# Side-chain swaps in a minibinder against a DUF2087 protein

The target is a DUF2087 domain-containing protein from Actinomycetes, possibly just one domain of it.

Target sequence: MTSDKDFKKLVRARMLQTGENYTTARAALRADSAAAAAFWDKTVATFLRDDRLPHLPAKRRARVVVLIELLDLFNPGVVYSEREVSQLLAQVHDDFASLRRELVDYGLLQRADGHYQVAAQFPTPGPAVAPEIPRGAAQRFTEVTRG

Starting minibinder: RRYEYNSEDEELFFELYDIFDDIVYDLYDSRFYLSDPEEFYRFKERLSKEFIERLEEFLRRRR

Modelled complex:
Amino acid sequence: MTSDKDFKKLVRARMLQTGENYTTARAALRADSAAAAAFWDKTVATFLRDDRLPHLPAKRRARVVVLIELLDLFNPGVVYSEREVSQLLAQVHDDFASLRRELVDYGLLQRADGHYQVAAQFPTPGPAVAPEIPRGAAQRFTEVTRG
Amino acid sequence: RRYEYNSEDEELFFELYDIFDDIVYDLYDSRFYLSDPEEFYRFKERLSKEFIERLEEFLRRRR
């Protein structure tokens, strides 16, 4: 997932912050990465059933997982009207307006003058939102919106 | 299968839902210090489901 070069930089940054040796810091980062993947997979299995989302997760970390996965409904580079977004979201969830609002609020859809488009890049979270962003969100965003 | 309504009923469905959604959020904004946001989202989800059921029944009976 992370390139080997990028991963080694993270291990070294952790060593500097914690005083851990390389092997200990690497094992901790691998465990963190495995836990993040397990959280993601469990969240998807729990909330996305039969190509539908019966309930939007109440916990924001799980909600972000679901919102990123729902970007698969959209083609990158295509501009949608609000009605078109609503129609797509209504196929998977009863409260499509709340989904539309959440997608815009997290910066996953960009809205201008009543038109919507998938964000070109995963948005940098602000301080209030950053703790709620699950690990691996940016990578998964790129994978889902690759098109 | 909301998208199977004729175009007039589909237009009405989305217009009326948007009015409902605006009303719910206007009430929430006017009382935004009274409720936990998680509680509001769960309440709105339940309310939205009820509204949609009644709206769809109304549209079906009109035919």

All structures and effects described here come from a prediction model rather than from measurement, and real binding may differ.

## Step 1: D18N, S48A

With D18N and S48A, the binder is predicted to bind more weakly than the start. One swap removes a negative charge from helix 1, the other a hydroxyl from helix 2. Neither version is placed on the target with confidence, so contacts cannot explain the difference. The starting sequence remains the working design.

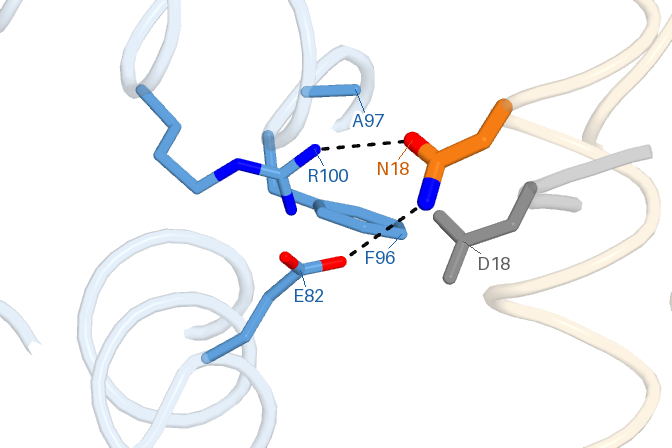
Binder swap D18N, with the old side chain in gray, the new one in orange, and target residues Glu82, Phe96, Ala97 and Arg100 in blue. Only one of the repeated predictions is pictured each time, with dashes for its possible hydrogen bonds; some don't hold up in repeat predictions, and the text doesn't count them.

## Step 2: F14H, E15D, E45M

F14H, E15D and E45M go in together, and computed binding goes down. Helix 1 trades a hydrophobic ring for a polar one and has an acid shortened, while helix 2 exchanges an acid for a flexible nonpolar chain. The binding geometry is still uncertain, and the swaps are dropped.

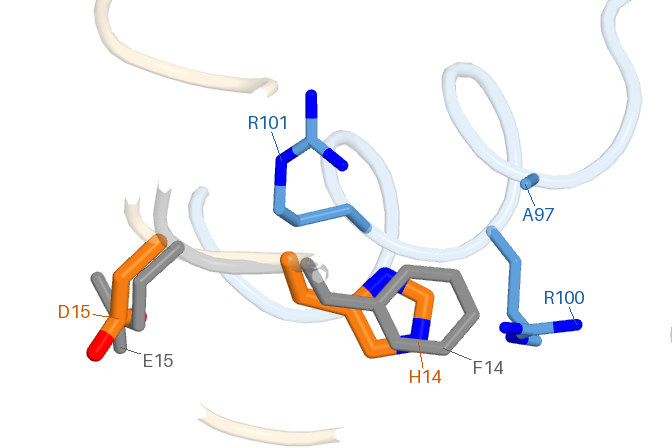
F14H and E15D with target Ala97, Arg100 and Arg101, the old binder overlaid on the new pose.

## Step 3: D21H, S35I, S48A

The combination of D21H, S35I and S48A is predicted to be damaging. It takes an acid from helix 1 and makes two serines nonpolar, one in the connecting loop and one in helix 2. S48A has now been in two discarded variants, but never alone, and there is no dependable pose from which to judge its part.

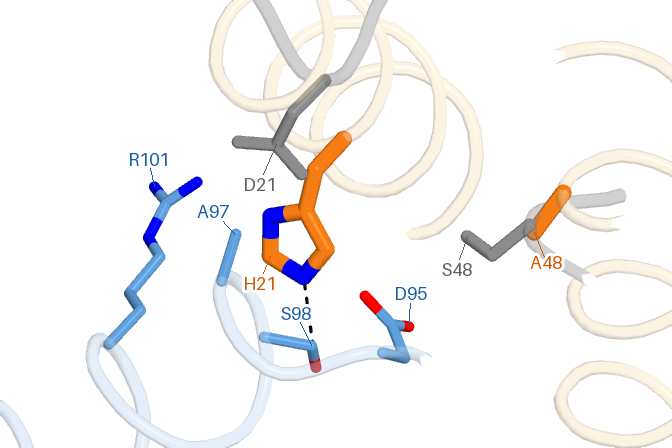
D21H and S48A with target Asp95, Ala97, Ser98 and Arg101.

## Step 4: F14I, D21P

After F14I and D21P, predicted binding is weaker. Both sit in helix 1, where proline cannot donate a backbone hydrogen bond and isoleucine replaces a flat ring with a branched chain. A disturbed helix is possible, though the unresolved pose cannot distinguish that from the loss of the original side chains. Neither swap stays.

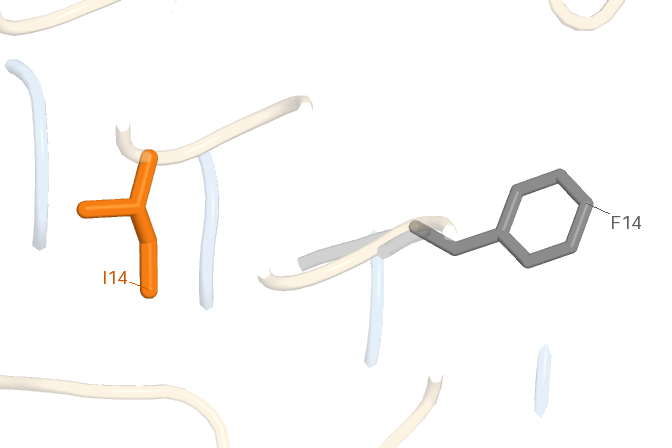
F14I, with the old binder overlaid on the new pose and no target residue near enough to draw.

## Step 5: Y3H, F14D, D21Y

The variant carrying Y3H, F14D and D21Y is predicted to bind more weakly and is set aside. Besides altering the binder's N-terminal loop, it makes aromatic and acidic character trade places along helix 1. No trustworthy contacts show which change matters.

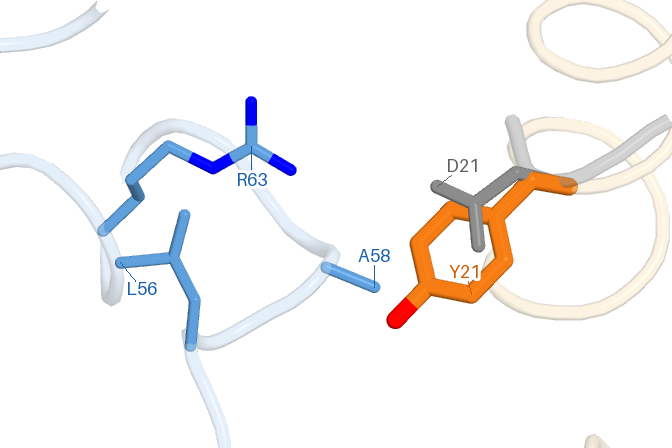
D21Y with target Leu56, Ala58 and Arg63, the old binder superposed on the new pose.

## Step 6: D21E, Y25D

Pairing D21E with Y25D sends computed binding down. In helix 1, one acid grows by a methylene and a large aromatic gives way to another acid. Losing the ring may cost packing surface, but the placement is too doubtful to tell. The working design is unchanged.

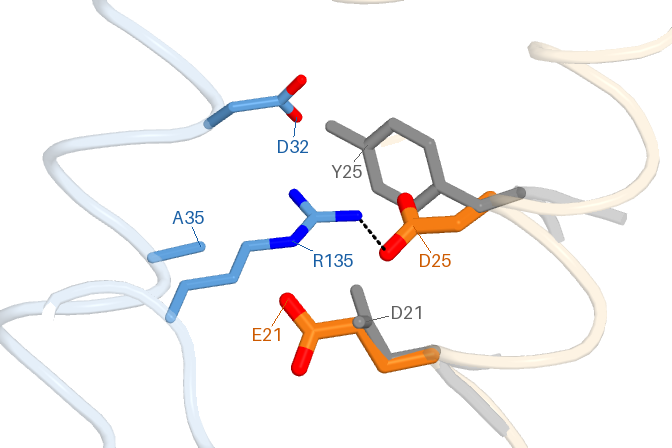
D21E and Y25D with target Asp32, Ala35 and Arg135, the old binder superposed on the new pose.

## Step 7: S7K, D18N, E45S

Together, S7K, D18N and E45S are predicted to be damaging. All three make the binder less negative, adding a lysine to helix 1 and removing an acid from each helix. As in step 1, D18N has company and the complex is poorly defined, so its own effect is unknown. The set is discarded.

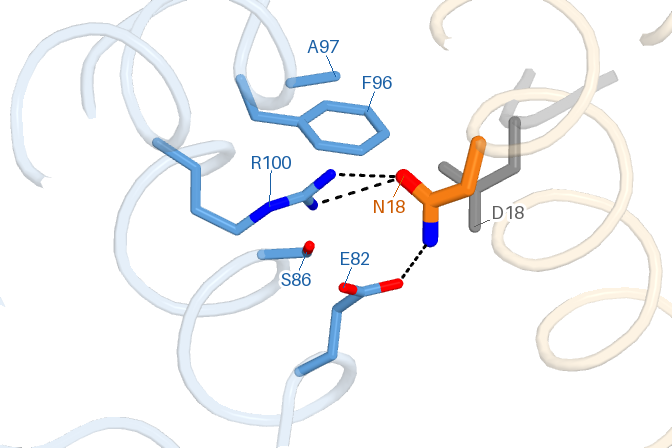
D18N with target Glu82, Ser86, Phe96, Ala97 and Arg100.

## Step 8: R2E, Y41W, I52N

With R2E, Y41W and I52N, predicted binding is weaker. A charge reverses near the binder's N-terminus, while helix 2 gains a bulkier ring and trades a hydrophobic side chain for an amide. The modelled docking is too unreliable to supply a reason, and none is kept.

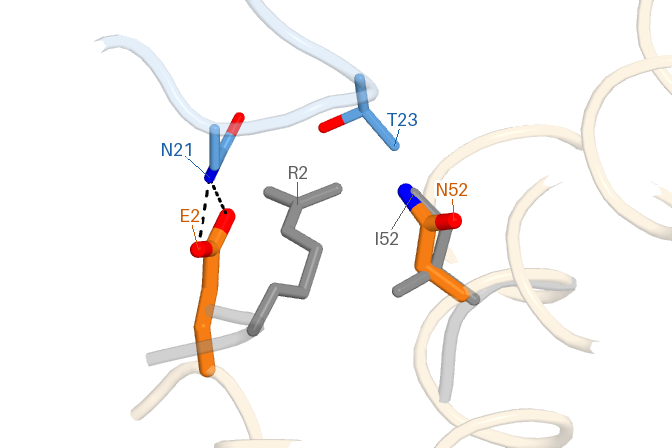
R2E and I52N with target Asn21 and Thr23, the old binder overlaid on the new pose.

## Step 9: Y25W, K49N

Y25W and K49N yield a binder predicted to bind more weakly. Tryptophan keeps an aromatic on helix 1 but is larger and lacks the hydroxyl, and asparagine removes a positive charge from helix 2. Again there is no settled interface to interpret, and the start remains the working design.

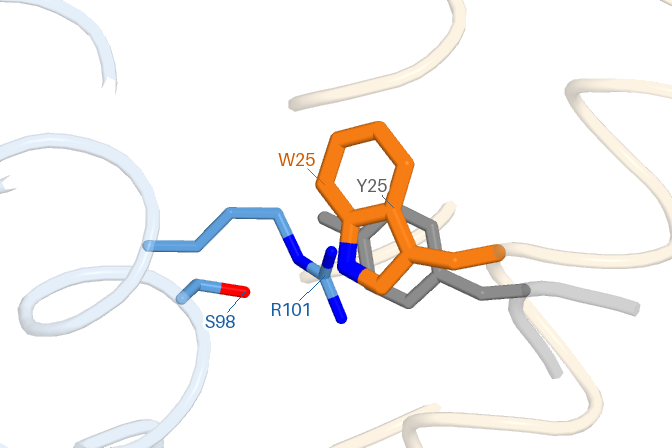
Y25W with target Ser98 and Arg101.

## Step 10: P37R, K49S

With P37R and K49S, both in helix 2, the binder is predicted to bind more tightly. It now has a credible pose, which the start lacks. Binder Arg37 forms a salt bridge with target Glu132 and lies against target Arg60, despite their shared positive charge. Binder Ser49 only grazes target Asp94.

Arginine offers reach and charge that proline lacks, and the nearby glutamate plausibly offsets the repulsion between the arginines. That could help anchor the binder, although the two swaps are not tested apart. Both enter the working design.

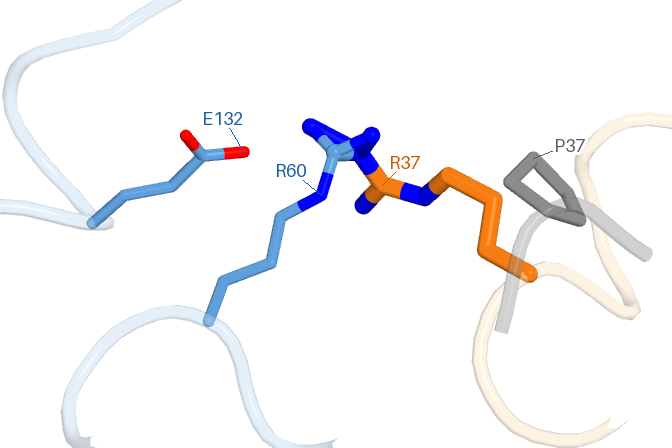
P37R with target Arg60 and Glu132.

## Step 11: Y3K, F13Y, Y33L

On adding Y3K, F13Y and Y33L, computed binding goes up sharply. Binder loop positions 3 and 33 make no lasting contact with the target before or after. In helix 1, Phe13 rests against target Phe96, whereas the more polar Tyr13 only brushes it.

These contacts do not explain so large a gain. An effect on the binder's own fold is possible, but no single swap can be credited. All three are carried forward.

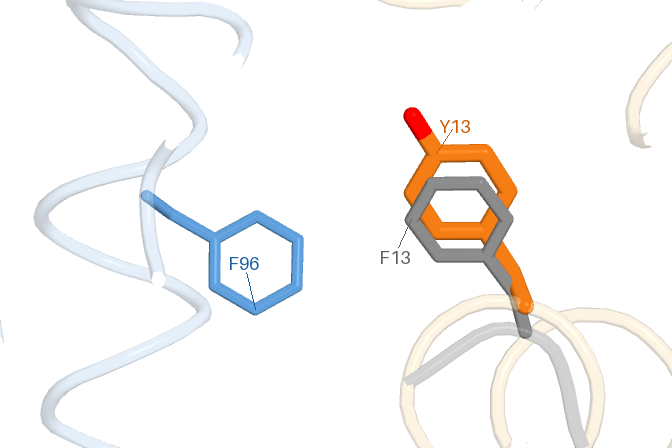
F13Y with target Phe96.

## Step 12: N6S, R42E, S49K

N6S, R42E and S49K are predicted to be tolerated, leaving computed binding about level. Binder position 42, in helix 2, leans on target Ala58 as either arginine or glutamate, which suggests that this contact depends on the side chain's carbon stem more than its charge.

Binder positions 6 and 49 have no persistent target partner in either version. Restoring Lys49 at no evident cost hints that P37R mattered more in step 10, though the accompanying swaps could mask an effect. The working design stays that of step 11.

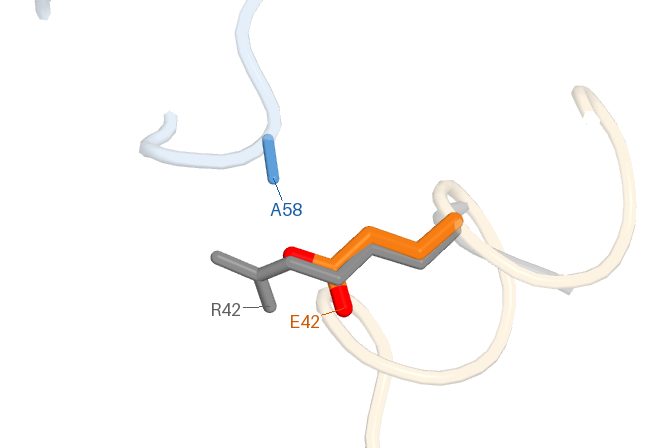
R42E with target Ala58.

## Step 13: E15D, Y25K

After E15D and Y25K, both in helix 1, predicted binding is far weaker. In the working design, Tyr25 hydrogen-bonds to target Ser98 and lies against target Arg101, while Glu15 just reaches target Arg83. The variant no longer docks with any confidence and is dropped.

An aromatic ring is a good partner for arginine, whereas lysine would bring a like charge beside it. Y25K is therefore the likelier cause, but E15D is not ruled out.

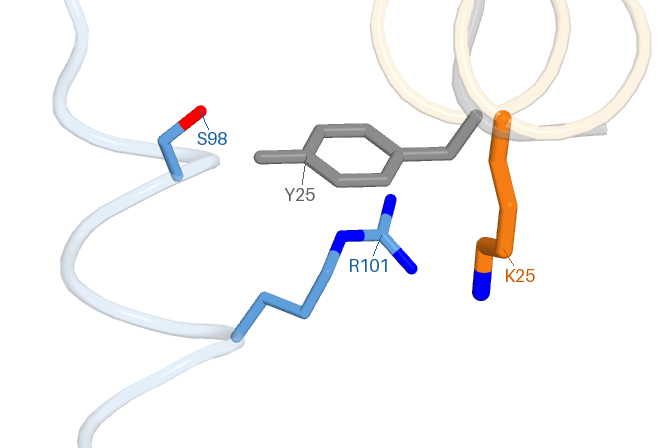
Y25K with target Ser98 and Arg101, the variant overlaid on the earlier design's pose.

## Step 14: R1M, R46K, E56D

The set R1M, R46K and E56D is predicted to be advantageous. At the binder's N-terminus, Arg1 skims target Arg52, while Met1 instead lightly meets target His93 and Asp94. The two helix 2 swaps conserve charge, and neither position engages the target steadily before or after.

Removing an encounter between two positive side chains may help, but such faint contacts are a thin explanation. All three swaps join the working design.

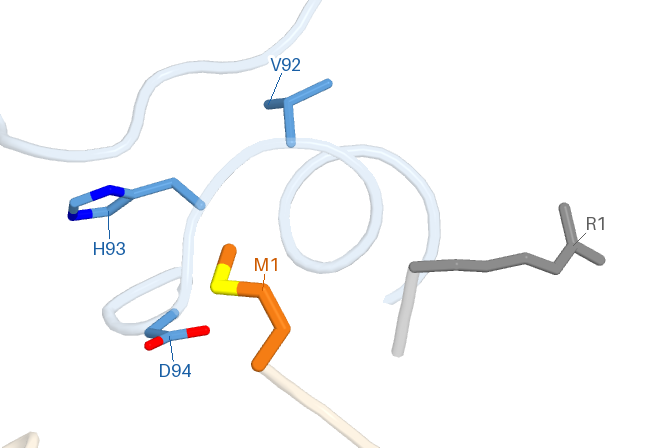
R1M with target Val92, His93 and Asp94, the old binder superposed on the new pose.

## Step 15: S30K, F43L, I52V

When S30K, F43L and I52V are introduced, computed binding goes down. Binder positions 30 and 43, one in each helix, have no regular contact with the target. Val52 in helix 2 still sits against target Asp94, as the larger isoleucine does.

Elsewhere, binder Asp18 and Asp22 lose their salt bridges to target Arg100 and Arg101, and binder Tyr41 leaves target Ala58. In exchange, binder Arg2 pairs with target Asp94, binder Lys44 settles against target Asp95, and binder Glu45 hydrogen-bonds to the backbone of target Leu56. The new contacts apparently do not repay those lost, and the swaps are not kept.

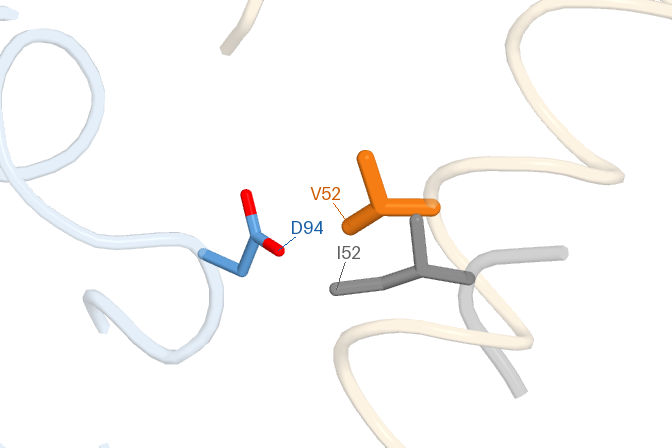
I52V with target Asp94.

## Step 16: F32E, I52V

With F32E and I52V, the binder is predicted to bind much more weakly. Its loop position 32 has no stable target contact in either form, and Val52 now scarcely reaches target Asp94. The contacts gained by binder Arg2, Lys44 and Glu45 in step 15 reappear. Meanwhile, binder Tyr17 stops packing against target Asp95 and Ala97, and binder Asp18 again loses its bridge to target Arg100.

Replacing a hydrophobic ring with a charge might unsettle the loop between the helices and so deepen the drop. The working design stands.

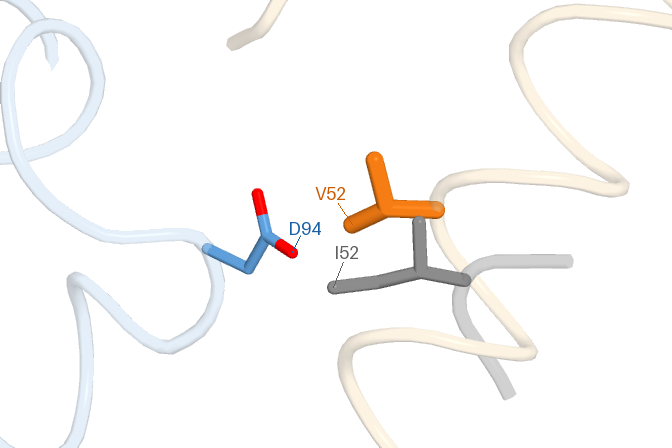
Binder swap I52V beside target Asp94.

## Step 17: E15K, I52V

E15K combined with I52V is predicted to be damaging. In helix 1, Lys15 gives up the glancing contact that glutamate makes with target Arg83, as might be expected of like charges. Binder Val52 only brushes target Asp94.

Binder Arg2 and Lys44 again gain contacts with target Asp94 and Asp95, and binder Arg37 bridges to target Glu102. Helix 1, however, loses the packing of Tyr17 on target Asp95 and of Asp21 on target Ala97, along with the bridge from Asp18 to target Arg100. Every variant containing I52V loses that bridge, suggesting that the smaller side chain lets the binder shift, although I52V is never tested alone. The pair is dropped.

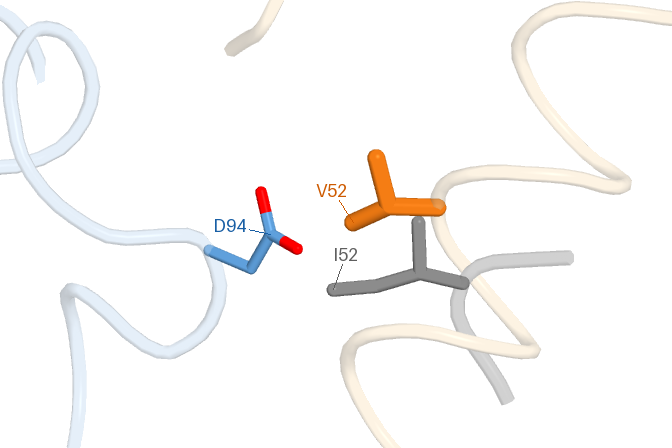
The I52V site with target Asp94.

## The final design and what the target favors

The best design is that of step 14, predicted to bind far more tightly than the start and with a confidently modelled interface. It carries R1M, Y3K, F13Y, Y33L, P37R, R46K, K49S and E56D.

Final sequence: MRKEYNSEDEELYFELYDIFDDIVYDLYDSRFLLSDREEFYRFKEKLSSEFIERLDEFLRRRR

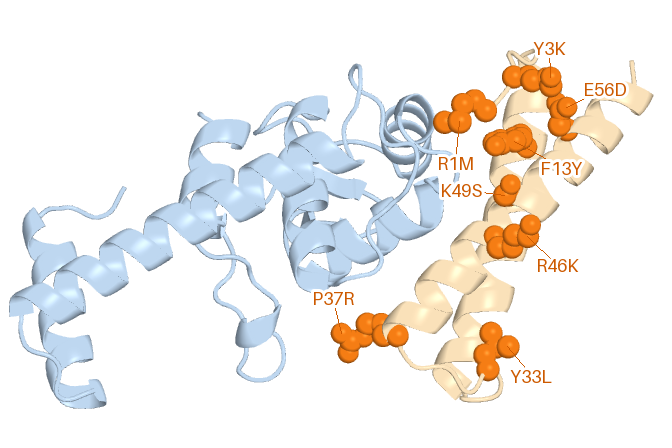
The whole final complex, with the target in pale blue, the binder in pale orange, and side chains that differ from the start as orange spheres.

On helix 1, the predictions favor aromatics interleaved with acids. Binder Phe14 fills a patch formed by target Arg83, Ser86, Gln87, Ala90 and Phe96, and binder Glu10 hydrogen-bonds to that glutamine. Two binder tyrosines combine packing with hydrogen bonding: Tyr17 along target Asp95 to Ala97, and Tyr25 at target Ser98 and Arg101. Binder Asp18 pairs with target Arg100, and binder Asp21 and Asp22 with target Arg101, despite the nearby target acids Glu82 and Asp95.

On helix 2, they favor mixed charges matched to the local surface. Binder Arg37, Glu38 and Lys44 form salt bridges with target Glu132, Lys59 and Asp95, respectively. Binder Tyr41 lies against target Ala58 and Arg63 and hydrogen-bonds to target Glu102, while binder Glu45 bonds to target His55. The binder's small Ser48 and bulkier Ile52 rest on target Asp95 and Asp94, and its position 42 appears to accept either charge.

Because every swap comes in a group, the cautions are inferences. The predictions disfavor sets that replace binder Phe14 or Tyr25, strip acids from helix 1, shrink Ile52 or put a charge at Phe32. They favor keeping the aromatic and acidic face of helix 1 seated at target Phe96 to Arg101, with a long positive side chain at binder position 37 reaching target Glu132.